# Mutating a minibinder against a polymerase beta nucleotidyltransferase domain

The target was a polymerase beta nucleotidyltransferase domain-containing protein from Bacteroidota.

Target sequence: MKYGYPKDKSLKSLFLQVKIKAMLHNDIQKFLPDIKILLMRHKIKEAYVFGSAITRDFTDTSDIDLIVNLQDNIDPVEAGGHLWDLQEELEDLFKRHIDLITERSLKNPYFIEEINRTKVRIYG

Starting minibinder: MSEEERRRLAEIKAEMQRLQRRAAEVGTPEIKALFQRLWDAGERPIEAKNPEEAERLYREIEAVVGRQ

Structure prediction before any mutation:
């Protein structure tokens, strides 16, 4: 049970990249460089994909479900602006609806548990 | 949620987006306090899940931002 998990930053990054490739649809993977630029521009500290985008049920008409968490201590008015702009820019990138949520807004414990079990980290 | 409810939710969110942009431009202490309270409560306009929640948030935000 000691084998197979990474201990340093280089190995963890490679392990994460393999997991992304295995679990995330190519339609989303191909935009990861562009997504990361938008996330950095909008002061996001970490982001995940969940929902149909990480299942066999994903289609050309499926919504893309994202969890994004903003950097700590961001002014709430500024934070709101970043979230609205990020959603618009991601929808323009993907040409489909983006369902953008933050972990701070999640309240249903069963939904939270399911998301935490299935989500795929893509940033941070 | 029905298609009509989705459309209504989107319309209210568009109005809240406009108010949030206005709030950023005006930036009074009252506006900052409003958005800090909403932030602490986990009530962000973009994340409203149904028309009733969205309308409640809109009324609260408009009452403060619209006065400015």
């Amino acid at each position: 049970m000691k084998y197979g998990y990474p201990k340093d930053k280089s190995l963890k990054s490679l392990f994460l990249q393999v997991k992304i490739k295995a679990m995330l649809h190519n339609d989303i993977q191909k935009f990861l460089p562009d997504i990361k630029i938008l996330l950095m521009r909008h002061k996001i500290k970490e982001a995940y994909v969940f929902g149909s985008a990480i299942t066999r049920d994903f289609t050309d008409t499926s919504d893309i479900d994202l969890i994004v968490n903003l950097q700590d201590n961001i002014d709430p008015v500024e934070a709101g602006g970043h979230l609205w702009d990020l959603q618009e820019e991601l929808e323009d990138l993907f040409k489909r609806h983006i369902d953008l949520i933050t972990e701070r807004s999640l309240k249903n414990p069963y939904f939270i548990e399911e998301i935490n079990r299935t989500k795929v980290r893509i940033y941070g | 949620m029905s298609e009509e409810e989705r459309r209504r939710l989107a319309e209210i969110k568009a109005e809240m987006q406009r108010l949030q942009r206005r709030a950023a431009e005006v930036g009074t202490p009252e506006i900052k306090a409003l958005f800090q309270r909403l932030w602490d409560a986990g009530e962000r306009p973009i994340e409203a899940k149904n028309p009733e929640e969205a309308e409640r948030l809109y009324r609260e935000i408009e009452a403060v931002v619209g006065r400015q």

Every structure and outcome here came from computational prediction, with nothing measured in a lab.

## Trial 1: glutamate 47 to aspartate

Mutating the binder's loop residue glutamate 47 to aspartate sharply decreased predicted affinity. Glu47 had packed against target Ile101 and hydrogen-bonded to Thr102 and Ser105. Aspartate, one carbon shorter, only grazed the target, suggesting that these bonds required the longer reach.

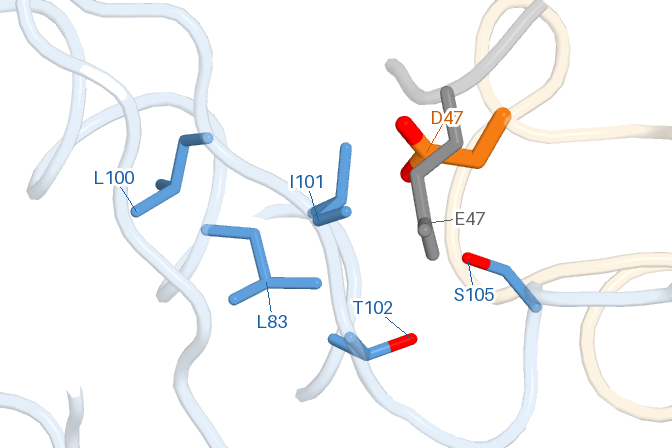
Glutamate 47 to aspartate near Ile101, Thr102 and Ser105, with the old side chain gray, the new one orange and target residues blue. These views use one predicted model apiece and draw its polar contacts as dashes; the text follows the consensus of the predictions, so the two can differ.

## Trial 2: lysine 49 to phenylalanine

Lysine 49 to phenylalanine, in the same loop, scored far below the starting design. Lys49 had only brushed target Ile101, yet the variant could not be placed confidently on the target, leaving the cause uncertain.

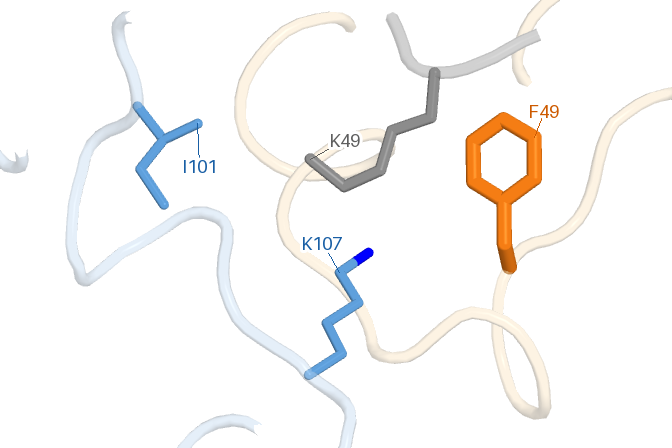
Lysine 49 to phenylalanine, overlaid on the earlier pose near target Ile101 and Lys107.

## Trial 3: glutamine 20 to arginine

With glutamine 20 to arginine, in the first helix, the modelled interface deteriorated. Gln20 had lain against target Gly80 and Trp84, hydrogen-bonding to Trp84 and the Val77 backbone. Arginine touched Gly80 and Gly81 but lost both the bonds and the tryptophan contact, which probably contributed.

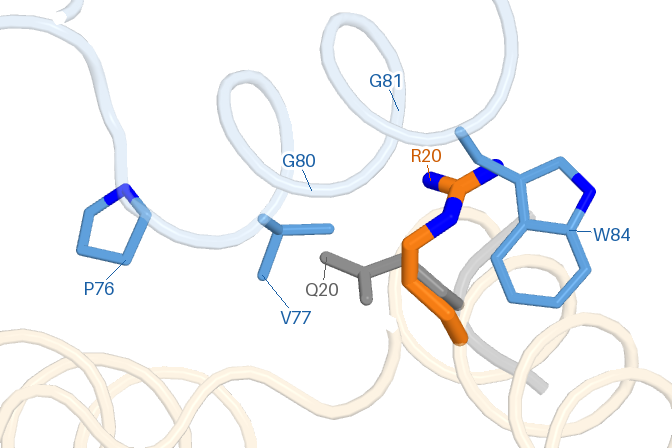
Glutamine 20 to arginine beside target Val77, Gly80, Gly81 and Trp84.

## Trial 4: alanine 23 to aspartate

Alanine 23 to aspartate, also in the first helix, was computed to be highly unfavorable. Ala23 had just reached target Val77. A charge beside that hydrophobic side chain may have been costly, but no reliable binding arrangement emerged to support this explanation.

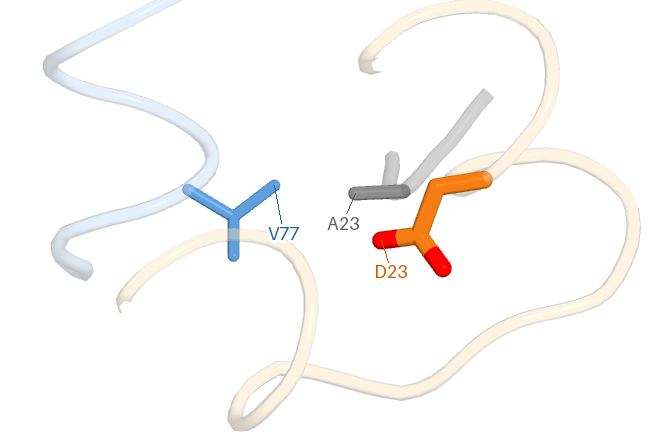
Alanine 23 to aspartate, overlaid on the earlier pose near target Val77.

## Trial 5: glutamine 20 to tyrosine

Predicted affinity was lower for glutamine 20 to tyrosine. Tyrosine packed against target Val77, Gly80, Gly81 and Trp84, kept the Val77 backbone hydrogen bond and exchanged the bond to Trp84 for one to the Gly81 backbone. These extensive contacts did not explain the decline.

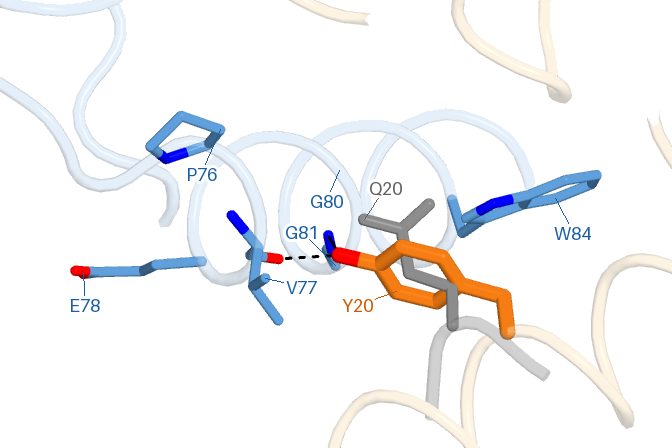
Glutamine 20 to tyrosine beside target Val77, Gly80, Gly81 and Trp84.

## Trial 6: lysine 49 to isoleucine

Lysine 49 to isoleucine scored below the starting design. The light touch on target Ile101 disappeared, and isoleucine found no lasting partner. Both hydrophobic replacements had now fared poorly, suggesting that this loop position was largely exposed and suited a polar side chain.

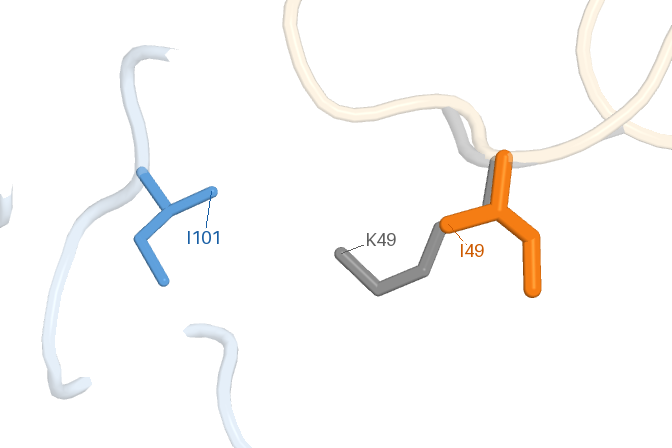
Lysine 49 to isoleucine near target Ile101.

## Trial 7: alanine 24 to isoleucine

Alanine 24 to isoleucine, in the first helix, left predicted affinity essentially unchanged. Isoleucine packed against target Val77, which alanine had only skimmed, and binder Lys32 gained a salt bridge to target Asp75. The added contacts brought no evident benefit, and the starting design remained the running best.

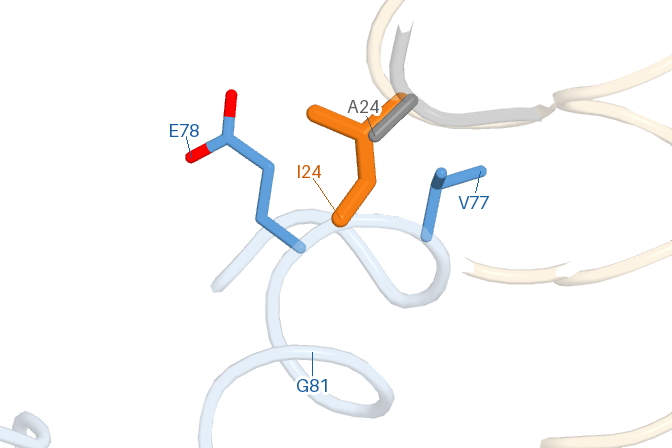
Alanine 24 to isoleucine near target Val77, Glu78 and Gly81.

## Trial 8: glutamine 20 to histidine

The modelled interface improved with glutamine 20 to histidine, which became the running best. Histidine kept glutamine's packing on target Gly80 and Trp84 and its bond to the Val77 backbone, adding Val77 packing and a Gly81 backbone bond. Binder Met16 also gained contact with target Trp84, and binder Trp39 with target Ile74.

Glycines leave a helix backbone exposed, and a compact polar ring may have suited that surface. Tyrosine had bonded to the same residues, so size and fit probably mattered more than the bonds alone.

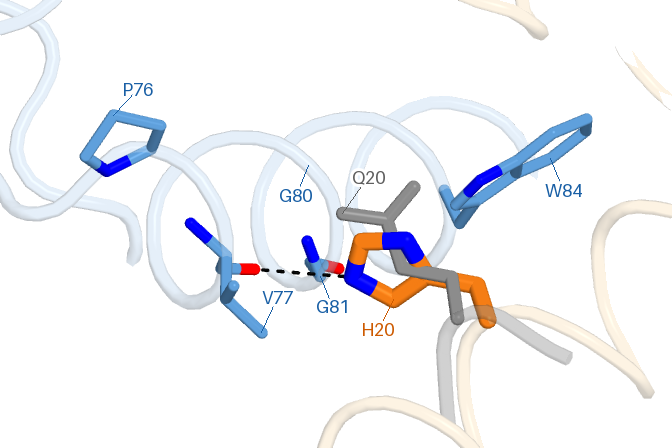
Glutamine 20 to histidine beside target Val77, Gly80, Gly81 and Trp84.

## Trial 9: proline 45 to phenylalanine

Proline 45 to phenylalanine, in the loop, greatly decreased predicted affinity. Proline had sat at the edge of target Trp84, whereas phenylalanine packed on Gly80. Binder His20 lost its packing on target Val77, and binder Arg44 lost target Thr102. Replacing rigid proline with a bulky ring may have unsettled the loop.

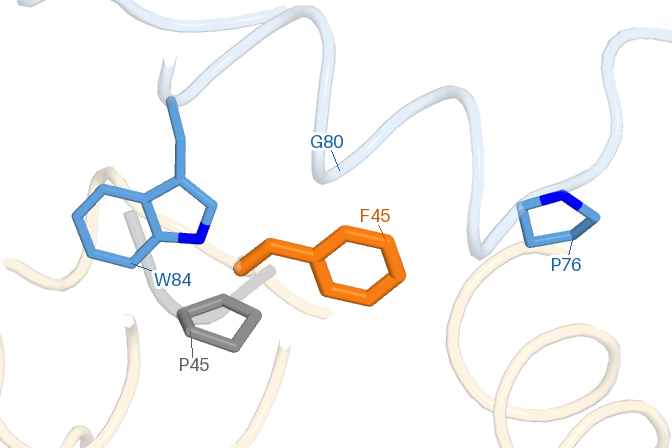
Proline 45 to phenylalanine near target Gly80 and Trp84.

## Trial 10: glutamate 43 to glutamine

Glutamate 43 to glutamine, another loop mutation, was computed to be unfavorable. Glutamate had lightly touched target Lys107, while glutamine packed on Leu83. Binder Arg44 lost target Thr102, and binder Gln36 lost target Pro76. Removing the charge near Lys107 may have shifted the binder, a cost that new contacts elsewhere did not offset.

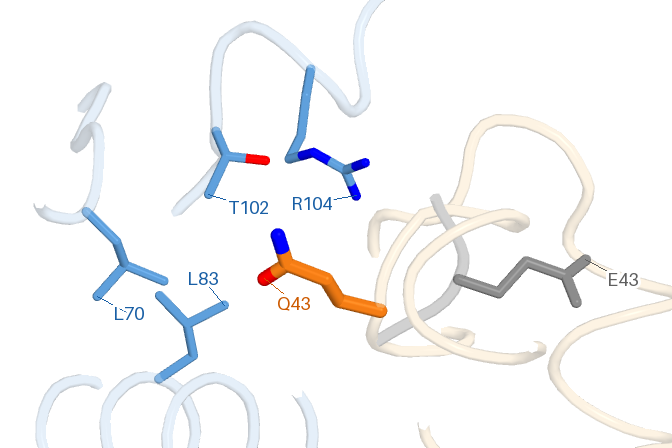
Glutamate 43 to glutamine near target Leu83, Thr102 and Arg104, with the old binder overlaid on the new pose.

## Trial 11: isoleucine 46 to valine

Predicted affinity increased with isoleucine 46 to valine, and this loop mutation joined His20 in the running best. Valine kept isoleucine's packing against target Leu83, Trp84 and Gln87, while neighboring binder Pro45 now packed on Trp84. In this design, the smaller side chain may have let the loop settle closer.

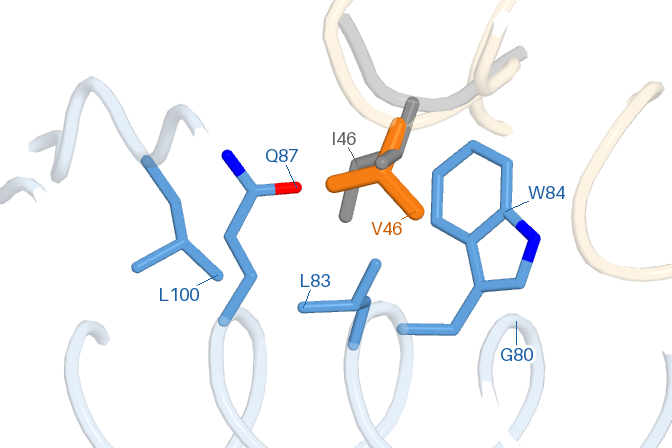
Isoleucine 46 to valine against target Leu83, Trp84 and Gln87.

## Trial 12: glutamate 47 to proline

Glutamate 47 to proline scored below the running best. Proline packed on target Trp84, abandoning Ile101 and the hydrogen bonds to Thr102 and Ser105, which its side chain could not form. Binder His20 also lost its bonds to the target backbone, suggesting a disturbance well beyond the loop.

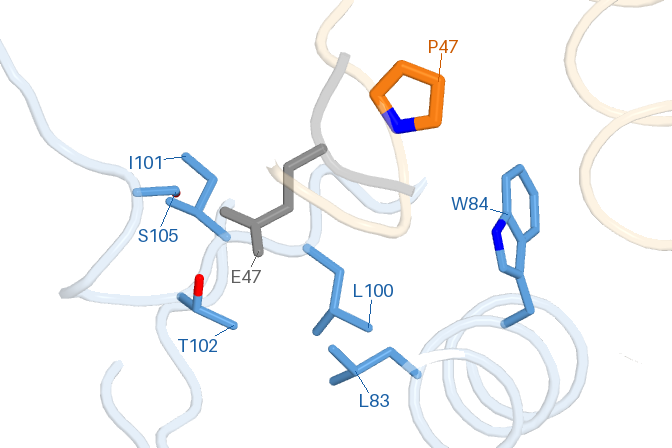
Glutamate 47 to proline near target Trp84, Ile101, Thr102 and Ser105.

## Trial 13: glutamate 47 to glutamine

Glutamate 47 to glutamine scored about level with the running best and was not carried forward. Glutamine retained the packing on target Ile101 and the hydrogen bonds to Ser105 and the Thr102 backbone, though not the other Thr102 contacts. Together with aspartate and proline, this suggested that length and hydrogen bonding mattered more here than charge.

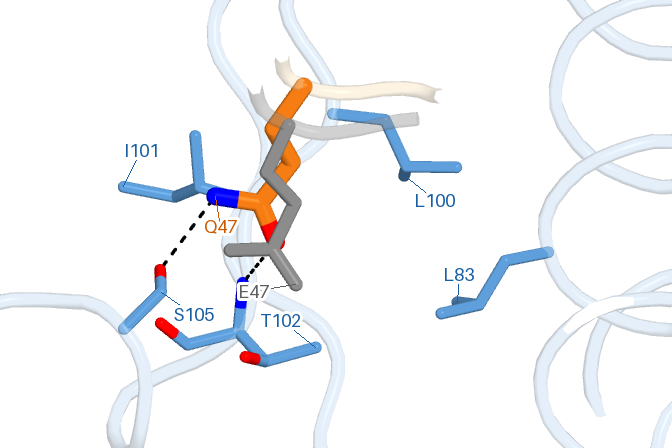
Glutamate 47 to glutamine beside target Ile101, Thr102 and Ser105.

## Trial 14: alanine 24 to leucine

The modelled interface deteriorated severely with alanine 24 to leucine. Leucine packed on target Val77 more fully than alanine had, but binder His20 lost its own packing there. Since the equally large isoleucine had been tolerated, leucine's shape may have crowded the site, although that earlier design had carried Gln20.

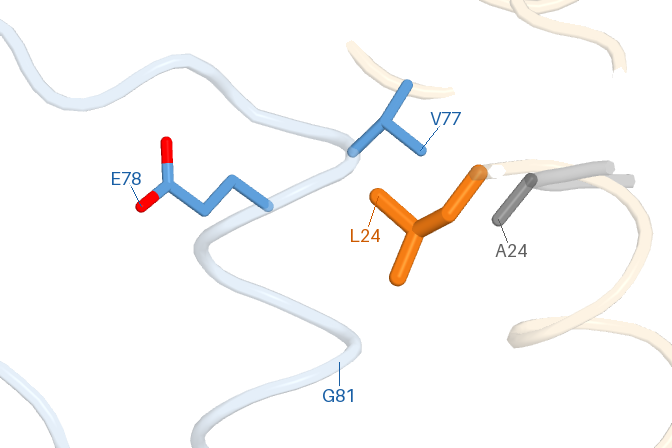
Alanine 24 to leucine near target Val77, Glu78 and Gly81.

## Trial 15: glutamine 36 to methionine

Predicted affinity was lower after mutating glutamine 36 to methionine in the second helix. Both side chains packed on target Pro76. Binder Asp40 gained a salt bridge to target Arg104, while binder Arg21 lost one to target Glu88. This exchange offered no clear reason for the decline.

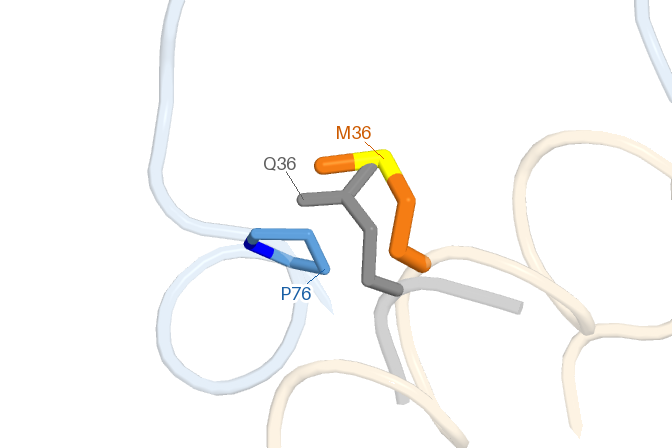
Glutamine 36 to methionine against target Pro76.

## Trial 16: arginine 44 to asparagine

Arginine 44 to asparagine, in the loop, was computed to be favorable and entered the running best alongside His20 and Val46. Arg44 had pressed against target Arg104, bringing like charges together. The shorter, neutral asparagine instead packed on target Leu83 and hydrogen-bonded to Thr102. Relieved repulsion and the new contacts probably both helped.

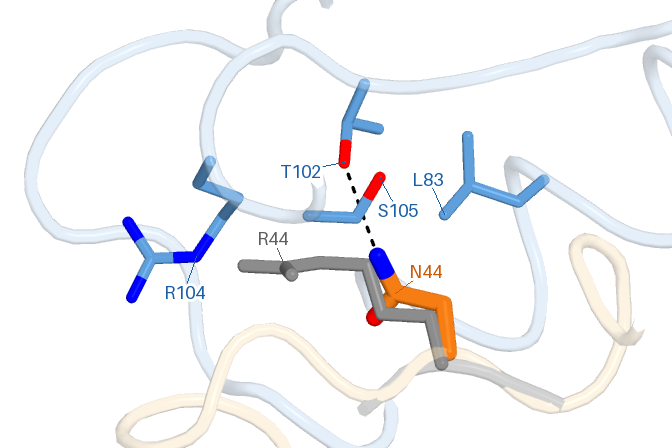
Arginine 44 to asparagine near target Leu83, Thr102 and Arg104.

## Trial 17: valine 46 to isoleucine

Reverting valine 46 to isoleucine made little difference to predicted affinity, so valine stayed. Both packed on target Leu83, Trp84 and Gln87, although isoleucine cost binder Asn44, Pro45 and Trp39 some packing. Valine's earlier advantage may therefore have depended on its neighbors.

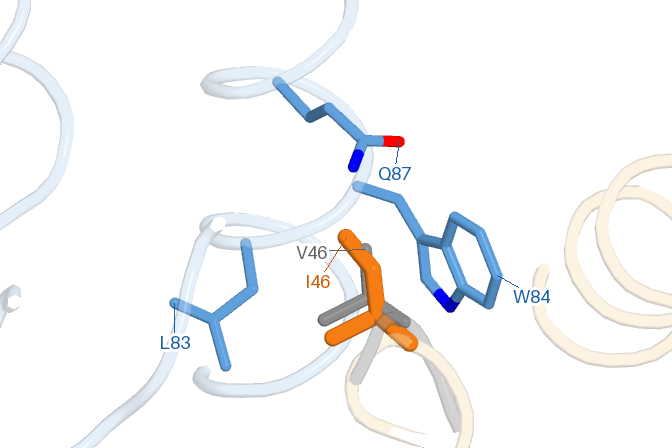
Valine 46 to isoleucine against target Leu83, Trp84 and Gln87.

## The resulting design

The overall best combined glutamine 20 to histidine, arginine 44 to asparagine and isoleucine 46 to valine. It scored far above the starting design, with a confidently predicted interface.

Final sequence: MSEEERRRLAEIKAEMQRLHRRAAEVGTPEIKALFQRLWDAGENPVEAKNPEEAERLYREIEAVVGRQ

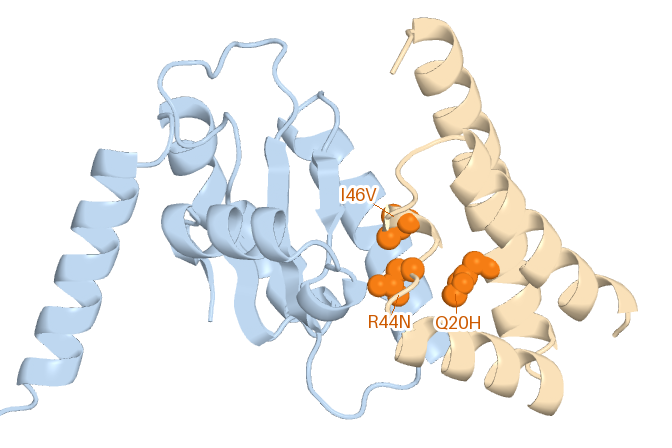
The final complex, with the target pale blue, the binder pale orange and the mutated side chains as orange spheres.

## What this target wants from a binder

The predictions favored a compact polar ring, histidine, at binder position 20, against target Val77, Gly80, Gly81 and Trp84. In the loop, they favored neutral asparagine at 44 near target Thr102, proline at 45, and valine or isoleucine at 46 against target Leu83, Trp84 and Gln87. Position 47 was best served by glutamate or glutamine, long enough to hydrogen-bond to target Thr102 and Ser105.

Binder Lys13, Met16 and Gln17 also covered target Trp84, while binder Phe35 met target Val77 and binder Trp39 lay against target Leu70, Ile74, Pro76, Ala79 and Arg104. These positions were never mutated, so their importance rested on modelled contacts alone.

The predictions disfavored arginine at binder position 44, beside target Arg104, as well as arginine or tyrosine at 20, aspartate at 23, leucine at 24, methionine at 36, glutamine at 43, phenylalanine at 45, aspartate or proline at 47, and the hydrophobic replacements tried at 49. Extra contacts alone did not reliably raise predicted affinity.